Mutating a nanobody against a Longimonas CARDB domain

The target is a CARDB domain-containing protein from Longimonas.

Target sequence: MLSLLLLGGIGVGCGSDASSRSEDIEVRNFRYVEQPNGEREFTADVHNTGSEDIPIAQIEVSLFDETGAQMGTQHIEVEDIPSNGSRSFTQALAHDGPVGQARVNSVMVP

Starting nanobody (numbered sequentially, like the target): QVQLVESGGGLVQPGGSLRLSCAASGITISNKEIGWYRQAPGKQRELVARSDSDGETNYADSVKGRFTISRDNDKSTVYLQMNSLKPEDTAVYYCNIKTVFPGNPFARESWGQGTQVTVSS

In silico complex, binder last:
């Protein structure tokens, strides 16, 4: 499931509306938080504006160093997002280097 | 790595004063929003004072006129002068620094580990 199947959306079979449900997902209040014990994490509220429940969404976060150069990405999975409702998440930063900022790049509903 | 270290807390009698300091390393504070938050046992963390990069300040109603937030950009240090202390001011006080990037809805936020302030009769 995690493999290239989801990332190959261009050229994947017609008739699926998974990408249109992605437009129903709003990532709100996204923050990069540095805790005093050195833990670094992302927090946000994931809201579904659509009329159908979304069992899983994948959020791609682009990571940038202190100079603004891109240094990688991190994917965050959020489950069971109810129609017209929200799910909050807290996810540890999965990179070792000095991340200066991060940005939600895309949202995908497989 | 950004680190914030608070100091200056302690035990004080009602009507007394304390000055909290927050030493920030790994970050320049001149263009940041700085703030002090506090959390008493069994309560949610609440804003006490904040100052934006333009020098505009905001205070919780319960501390207005008694507390003053300030900063020394050259020393990367944030201060909270607390006067006329009351038992209701008893809490752990946390330093907070935020960066908000234009055109990016992401905020970078750093917290200190806190310093205890106890005001007892």
């Amino acid at each position: 499931m995690l493999s290239l199947l989801l990332l190959g959306g261009i050229g994947v079979g017609c008739g699926s509306d998974a990408s249109s449900r992605s437009e129903d997902i709003e990532v709100r209040n996204f923050r990069y938080v540095e805790q005093p014990n050195g833990e670094r994490e992302f927090t946000a509220d994931v809201h579904n504006t659509g009329s159908e429940d979304i069992p899983i969404a994948q959020i791609e976060v682009s990571l940038f160093d202190e100079t603004g150069a891109q240094m990688g990405t991190q994917h965050i999975e959020v489950e069971d997002i109810p129609s017209n409702g929200s799910r909050s998440f807290t996810q540890a930063l999965a990179h070792d280097g000095p991340v200066g900022q991060a940005r939600v790049n895309s949202v995908m509903v497989p | 790595q950004v680190q914030l270290v608070e100091s200056g807390g302690g035990l004080v009698q009602p009507g007394g004063s304390l000055r909290l300091s927050c030493a920030a390393s790994g970050i320049t504070i001149s263009n940041k929003e700085i703030g002090w938050y506090r959390q008493a046992p069994g309560k949610q963390r609440e804003l006490v004072a904040r100052s934006d990069s333009d020098g505009e300040t905001n205070y919780a109603d319960s501390v207005k006129g008694r507390f003053t937030i300030s900063r020394d950009n050259d020393k990367s240090t944030v201060y909270l002068q607390m006067n006329s202390l009351k038992p209701e001011d008893t809490a752990v006080y946390y330093c907070n620094i935020k960066t908000v990037f234009p055109g990016n809805p992401f905020a970078r936020e750093s917290w200190g580990q806190g310093t205890q302030v106890t005001v007892s009769s």

All structures and binding outcomes here are computed predictions, and none comes from an assay.

1. Problem: In the binder's CDR3, Pro105 grazes the target's Phe30, while Phe106 rests against its Phe30, Tyr32, Gln101 and Ala102. What does Pro105→Val + Phe106→Lys do? Solution: The variant comes out far behind the starting design in the prediction, with no reliable pose. A charged lysine probably suits this partly aromatic patch poorly, though losing the proline may also matter.

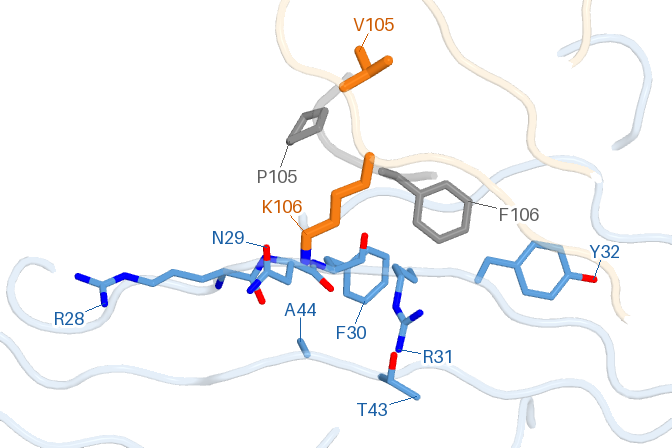
Phe106→Lys + Pro105→Val overlaid on the earlier pose near target Phe30, Arg31 and Tyr32, with old side chains gray, new ones orange and target residues blue. Each close-up shows one of several predicted models, with close polar atoms joined by dashes; some don't hold up in repeat predictions, and the text doesn't count them.

2. Problem: The binder's Pro102 has no lasting target contact, and Pro105 only brushes target Phe30. How does Pro102→Glu + Pro105→Asn fare? Solution: It comes out ahead in the prediction and becomes the baseline. Neither new side chain adds a contact. Binder Ala107 gains a backbone hydrogen bond to target Phe30, while Arg108 lets go of target Gly100. Removing two rigid prolines may help the loop lie along the target's strand.

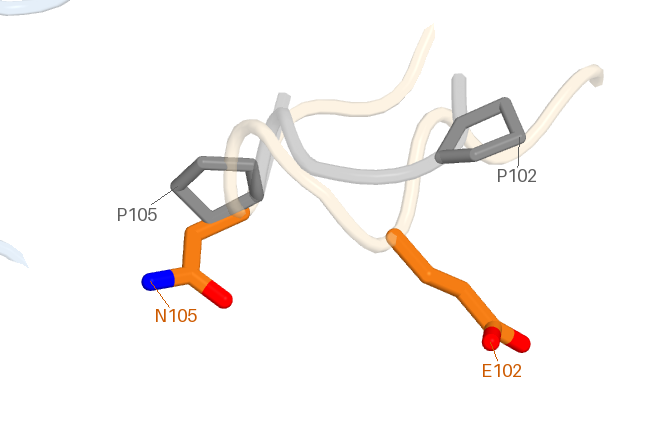
Pro105→Asn + Pro102→Glu, with no target residue near enough to draw.

3. Problem: Asp54 in CDR2 and Val100 in CDR3 make no steady contact, while Phe106 now lies against target Phe30, Arg31, Tyr32, Gln101 and Ala102. What follows from Asp54→Gly + Val100→Tyr + Phe106→Trp? Solution: The prediction puts this variant ahead, so all three mutations are kept. Trp106 packs against target Phe30 and Arg103, Tyr100 grazes target Arg31, and Gly54 stays clear. Binder Ala107 now leans on target Arg31, and Arg108 regains its hydrogen bond to target Gly100. The larger ring may suit the patch, but no single mutation can take the credit.

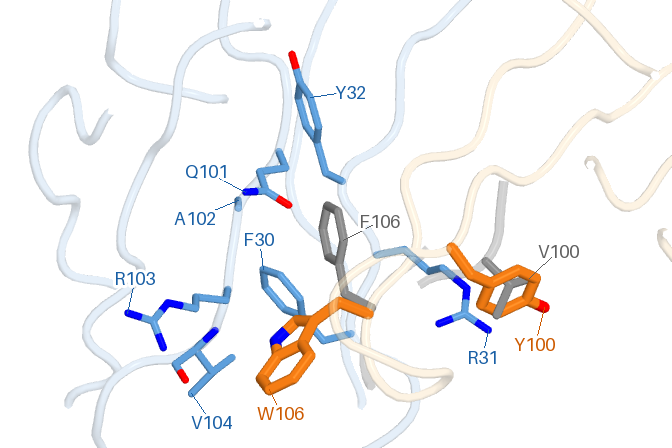
Phe106→Trp + Val100→Tyr beside target Phe30, Arg31, Tyr32 and Arg103.

4. Problem: Binder Arg108 touches target Tyr32 and Gly100 and forms salt bridges with target Glu34 and Glu66. Glu109 lies against target Arg31 and Val33, its backbone bonded to target Tyr32 and Glu34. What about Arg108→Ser + Glu109→Asp? Solution: The pair comes out far behind in the prediction, and no dependable pose emerges. Serine cannot form arginine's salt bridges, and aspartate has less reach than glutamate, so either could be responsible.

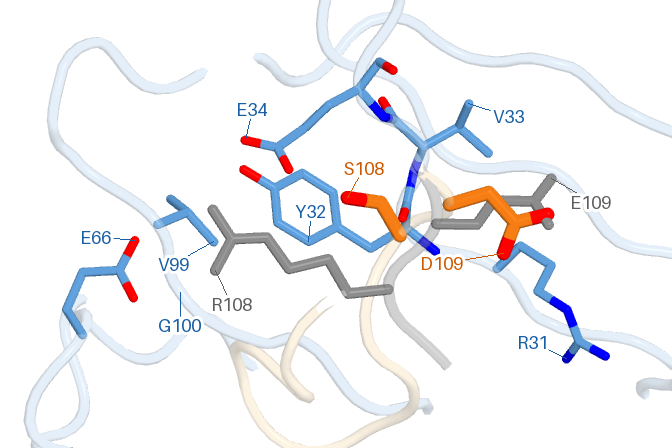
Arg108→Ser + Glu109→Asp overlaid on the earlier pose near target Arg31, Tyr32, Glu34 and Glu66.

5. Problem: In CDR3, Thr99 has no steady partner, Phe101 rests on target Gln101, and Arg108 pairs with target Glu34 and Glu66. Where does Thr99→Ile + Phe101→Gly + Arg108→Thr land? Solution: Far behind the baseline in the prediction, without a trustworthy pose. Losing the long, positive side chain at 108 is a likely cause, although glycine also removes a ring and may loosen the loop.

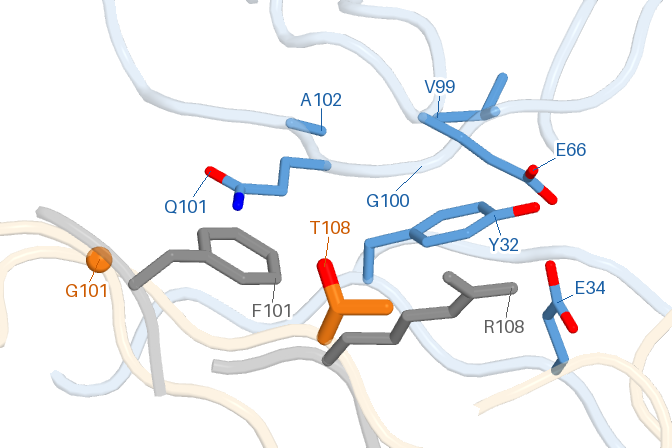
Arg108→Thr + Phe101→Gly near target Tyr32, Glu34, Glu66 and Gln101.

6. Problem: Binder Tyr100 grazes target Arg31, and Asn105 grazes target Phe30 and Arg31. Ala107 packs against that arginine and bonds to the target's Tyr32 backbone. What does Tyr100→Gly + Asn105→Gly + Ala107→Thr bring? Solution: In the prediction it comes out far behind, with no convincing placement. Two glycines could make CDR3 too flexible, or branched threonine could crowd the paired backbones.

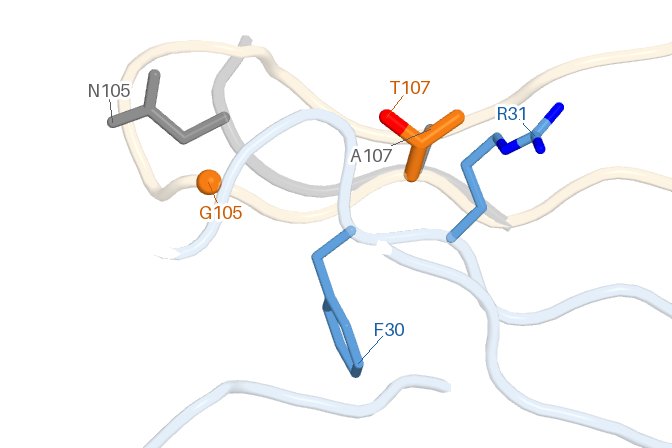
Ala107→Thr + Asn105→Gly near target Phe30 and Arg31.

7. Problem: Binder Asn105 lightly touches target Phe30 and Arg31, while Glu109 packs against target Arg31 and Val33. How does Asn105→Glu + Glu109→Gln compare? Solution: This variant comes out far behind in the prediction. Glu105 keeps the light contacts. Gln109 keeps its backbone bonds and its contact with target Val33, but leaves target Arg31. That arginine may favor a negative charge at 109, though the mutation at 105 is not ruled out.

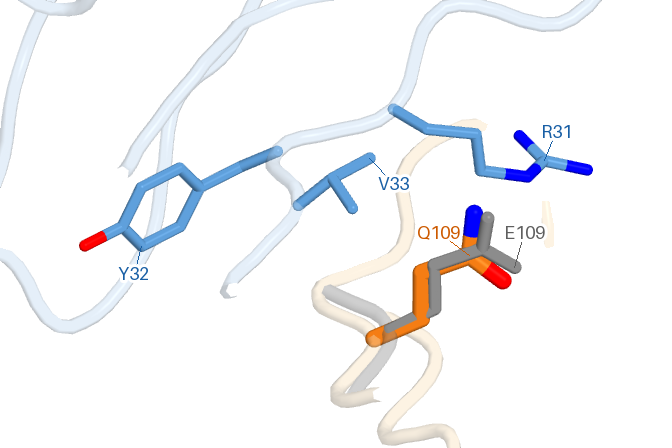
Glu109→Gln beside target Arg31, Tyr32 and Val33.

8. Problem: Binder Trp106 sits against target Phe30 and Arg103, Arg108 reaches target Glu34 and Glu66, and Glu109 lies on target Arg31 and Val33. What happens with Trp106→Leu + Arg108→Ile + Glu109→Thr? Solution: The prediction leaves it far behind and finds no reliable pose. A ring and two charges go at once, and the smaller, uncharged replacements probably cannot match this mixed aromatic and charged surface.

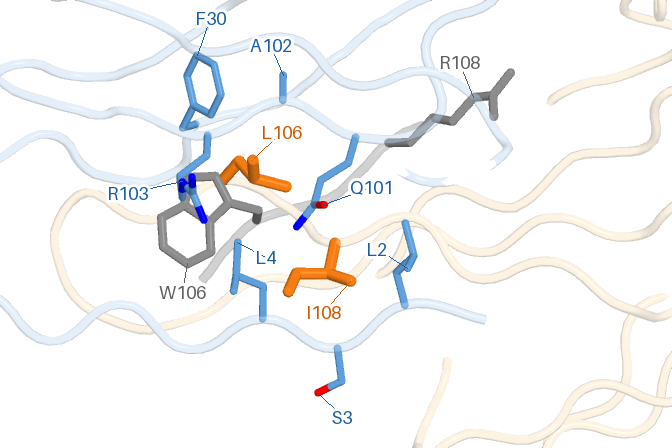
Trp106→Leu + Arg108→Ile, with target Phe30, Gln101, Ala102 and Arg103.

9. Problem: In CDR3, Phe101 rests on target Gln101, and Ser110 hydrogen-bonds to target Glu34. What is the effect of Phe101→Lys + Ser110→Lys? Solution: The two lysines come out far behind in the prediction. Lys110 forms a salt bridge with target Glu34, and Glu109 gains one with target Arg31. However, Lys101 makes no steady contact, and binder Glu102 loses the bridge it has had with target Arg103 since round 3. The added positive charge may unsettle this end of the loop.

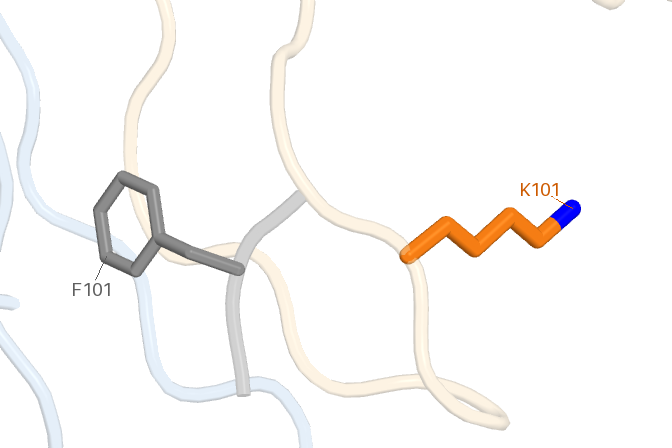
Phe101→Lys with the old binder overlaid on the new pose and no target residue near enough to draw.

10. Problem: In CDR3, Lys98 grazes target Arg31, Glu102 pairs with target Arg103, and Asn105 brushes target Phe30 and Arg31. How does Lys98→Ile + Glu102→Gly + Asn105→Thr perform? Solution: It comes out behind in the prediction. Ile98 and Thr105 make only faint contacts, and Gly102 makes none that last. Elsewhere contacts are traded, with Glu109 gaining a salt bridge to target Arg31 and Arg108 losing one to target Glu66. The missing charge pair at 102 is a plausible cause.

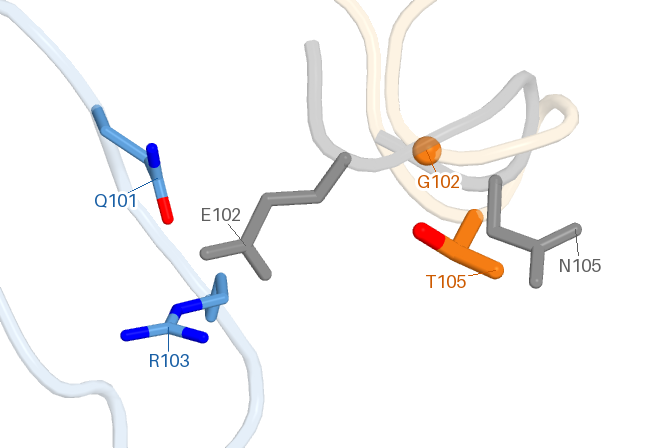
Asn105→Thr + Glu102→Gly near target Gln101 and Arg103.

11. Problem: Asn31 and Lys32 in CDR1 have no steady target contact, and Lys98 just reaches target Arg31. What comes of Asn31→Ile + Lys32→Pro + Lys98→Ile? Solution: The trio comes out ahead in the prediction and forms the new baseline. The mutated residues add no contacts, but framework Arg45 and Tyr94 now pack against target Pro36, and Trp106 reaches target Gln101. Arg108 gives up target Glu66 and Gly100, and Ala107 leaves target Arg31. The gain may be indirect, through loop shape or less positive charge near that arginine. Since Ile98 is shared with round 10, the setback there more likely arose at 102 or 105.

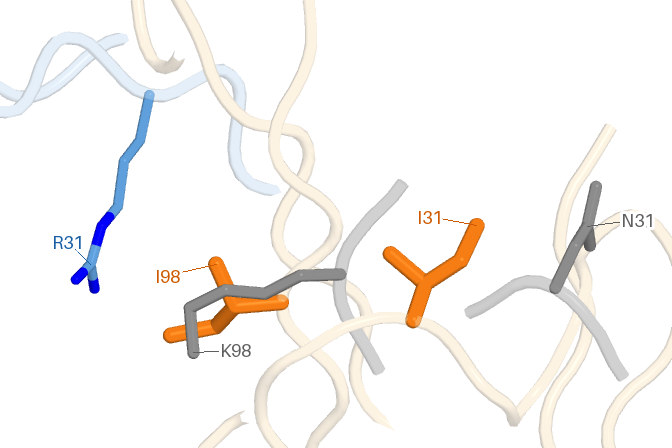
Lys98→Ile + Asn31→Ile, with target Arg31.

12. Problem: Neither Ser30 in CDR1 nor Glu56 in CDR2 steadily touches the target. What does Ser30→Arg + Glu56→Ser do? Solution: The prediction has it about level with the baseline, which stays. Both new residues remain off the interface, which probably explains why the charge changes matter so little.

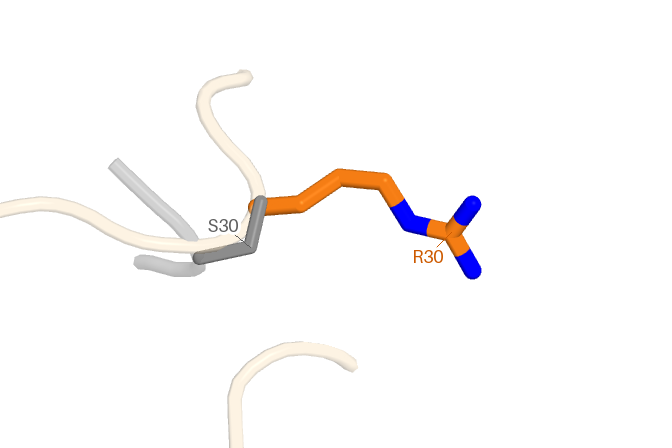
Ser30→Arg, with no target residue near enough to draw.

13. Problem: Ser53 and Asn58 in CDR2 also lack steady contacts. How does Ser53→Thr + Asn58→Asp turn out? Solution: Variant and baseline come out roughly even in the prediction, and the mutations are not kept. Neither new residue engages the target, suggesting that CDR2 tolerates modest changes.

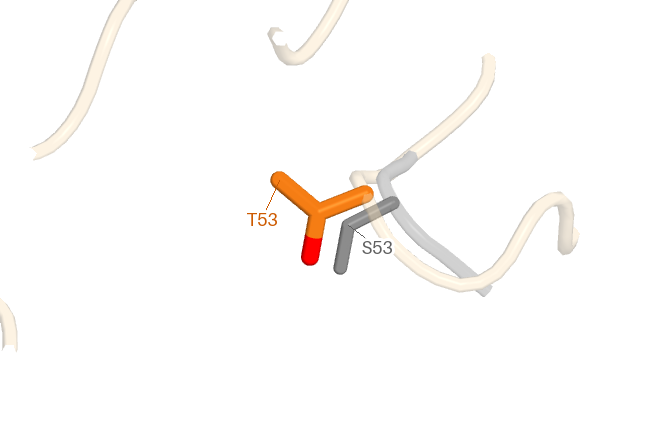
Ser53→Thr, with no target residue in drawing range.

14. Problem: Binder Glu102 now bonds to target Gln101 and Arg103, Asn105 grazes target Phe30, and Trp106 covers target Phe30, Gln101 and Ala102. What about Glu102→Trp + Asn105→Leu + Trp106→Asp? Solution: These mutations come out far behind in the prediction. Asp106 takes over the salt bridge with target Arg103, which Trp102 only grazes, and Leu105 still brushes target Phe30. Ala107 loses its backbone bond to that phenylalanine. Although Arg108 regains target Glu66, charge pairs apparently do not replace aromatic packing at 106.

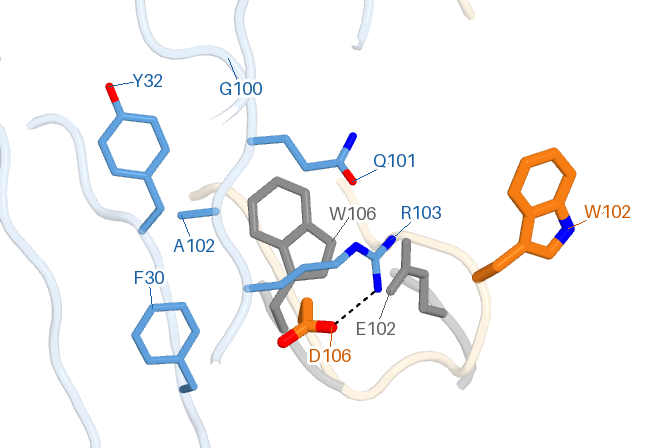
Trp106→Asp + Glu102→Trp near target Phe30, Gln101, Ala102 and Arg103.

15. Problem: Ile34 in CDR1 and Glu56 in CDR2 make no steady contact, whereas Glu102 holds target Gln101 and Arg103. Where does Ile34→Val + Glu56→Ser + Glu102→Gly end up? Solution: Behind the baseline in the prediction. None of the new residues keeps in touch with the target. Ser56 made little apparent difference in round 12, and Gly102 also features in round 10, so the lost glutamate bonds are the likeliest cause, though Val34 is not tested alone.

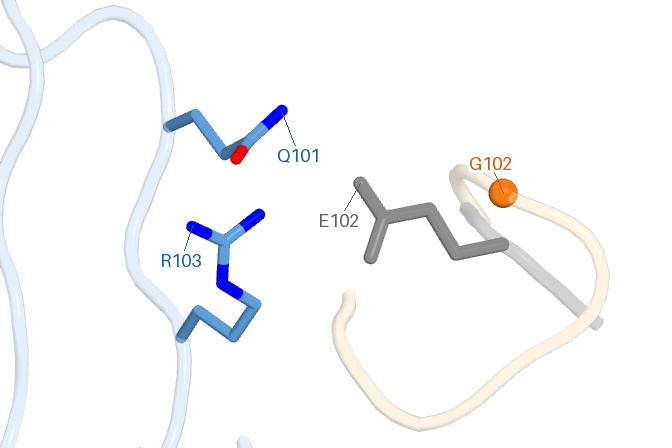
Glu102→Gly near target Gln101 and Arg103.

16. Problem: Binder Trp106 packs against target Phe30, Gln101 and Ala102. Arg108 lies on target Tyr32, pairs with target Glu34 and bonds to the target's Val99 backbone. How does Trp106→Ser + Arg108→Tyr fare? Solution: The prediction places it far behind. Ser106 touches only target Arg103. Tyr108 keeps the contact with target Tyr32 but offers target Glu34 a hydrogen bond in place of a salt bridge. The lost bulk at 106 and charge at 108 may both count.

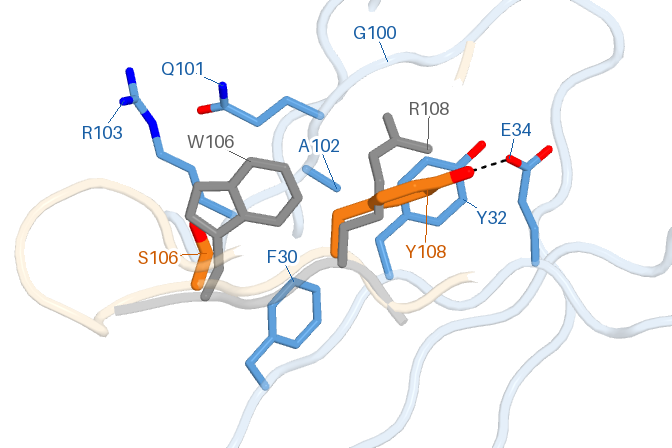
Trp106→Ser + Arg108→Tyr near target Phe30, Tyr32, Glu34 and Arg103.

17. Problem: Binder Asn105 brushes target Phe30, Ala107 makes backbone bonds to target Phe30 and Tyr32, and Arg108 engages target Tyr32, Glu34 and Val99. What results from Asn105→Val + Ala107→Glu + Arg108→Lys? Solution: The variant comes out far behind in the prediction. Val105 meets target Arg103, Glu107 pairs with target Arg31, and Lys108 retains target Tyr32 and Glu34. Yet three hydrogen bonds to the target's backbone disappear: from 107 to Phe30, from 108 to Val99, and from framework Trp111 to Glu34. Close strand pairing may matter more than an extra salt bridge.

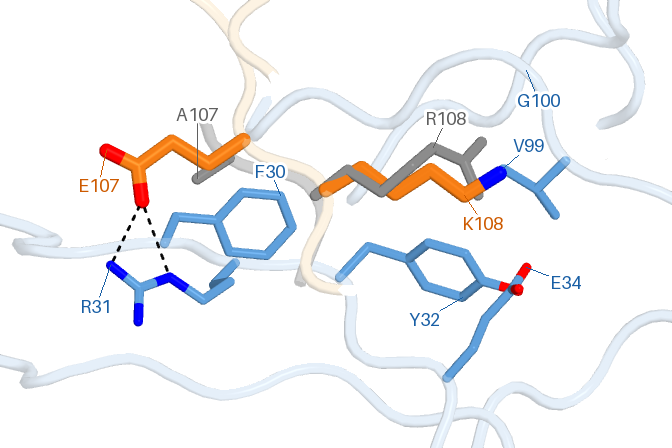
Arg108→Lys + Ala107→Glu near target Phe30, Arg31, Tyr32 and Glu34.

18. Problem: Binder Glu56 has no steady contact. Glu109 forms a salt bridge with target Arg31, rests on target Val33 and makes backbone bonds to target Tyr32 and Glu34. What does Glu56→Ser + Glu109→Gly do? Solution: With no credible pose, it comes out far behind in the prediction. Round 12 suggests Ser56 is tolerated, which points to Gly109. Glycine removes both charge and packing and may destabilize the paired strand.

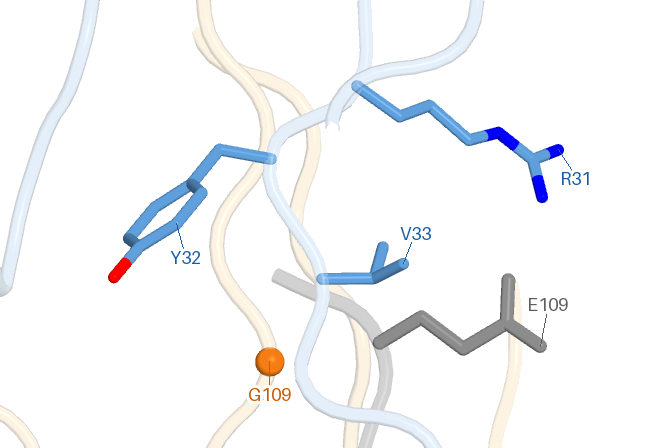
Glu109→Gly beside target Arg31, Tyr32 and Val33.

19. Problem: Binder Ile98 and Tyr100 both graze target Arg31, while Arg108 holds target Tyr32, Glu34 and Val99. How does Ile98→Thr + Tyr100→Thr + Arg108→Pro compare? Solution: In the prediction the baseline stays far ahead, and the variant has no reliable pose. Proline removes the charge and fits poorly in a strand, though the threonines may contribute too.

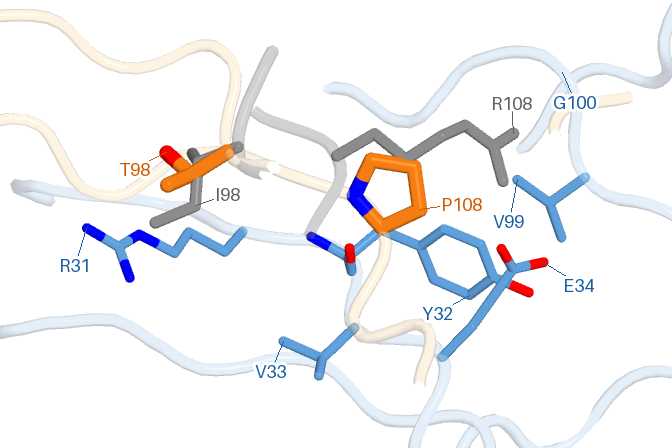
Arg108→Pro + Ile98→Thr overlaid on the earlier pose near target Arg31, Tyr32, Glu34 and Val99.

The best design is the baseline from round 11, carrying Asn31→Ile + Lys32→Pro + Asp54→Gly + Lys98→Ile + Val100→Tyr + Pro102→Glu + Pro105→Asn + Phe106→Trp. It comes out far ahead of the start in the prediction, with moderate confidence in its modelled interface.

Final sequence: QVQLVESGGGLVQPGGSLRLSCAASGITISIPEIGWYRQAPGKQRELVARSDSGGETNYADSVKGRFTISRDNDKSTVYLQMNSLKPEDTAVYYCNIITYFEGNNWARESWGQGTQVTVSS

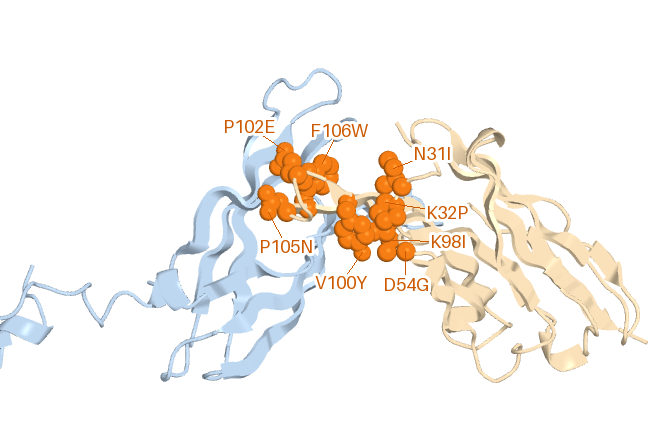
The final complex, with the target pale blue, the binder pale orange and side chains that differ from the start as orange spheres.

The predictions favor a binder that pairs its backbone with the target's strand from Phe30 to Glu34, using Ala107, Glu109 and Trp111, while framework Arg45, Tyr94 and Trp111 pack around target Pro36. They favor a large aromatic at 106 for target Phe30, Gln101 and Ala102, a small residue at 107, and arginine at 108 for target Tyr32 and Glu34. Glutamates suit 109 and 102, facing target Arg31 and Arg103 respectively.

Because mutations came in groups, these preferences are inferences. They argue against losing the ring at 106, replacing Arg108 or Glu109, putting glycine at 102, or adding salt bridges at the expense of packing and backbone bonds. The tested positions 30, 53, 56 and 58 appear to leave more freedom.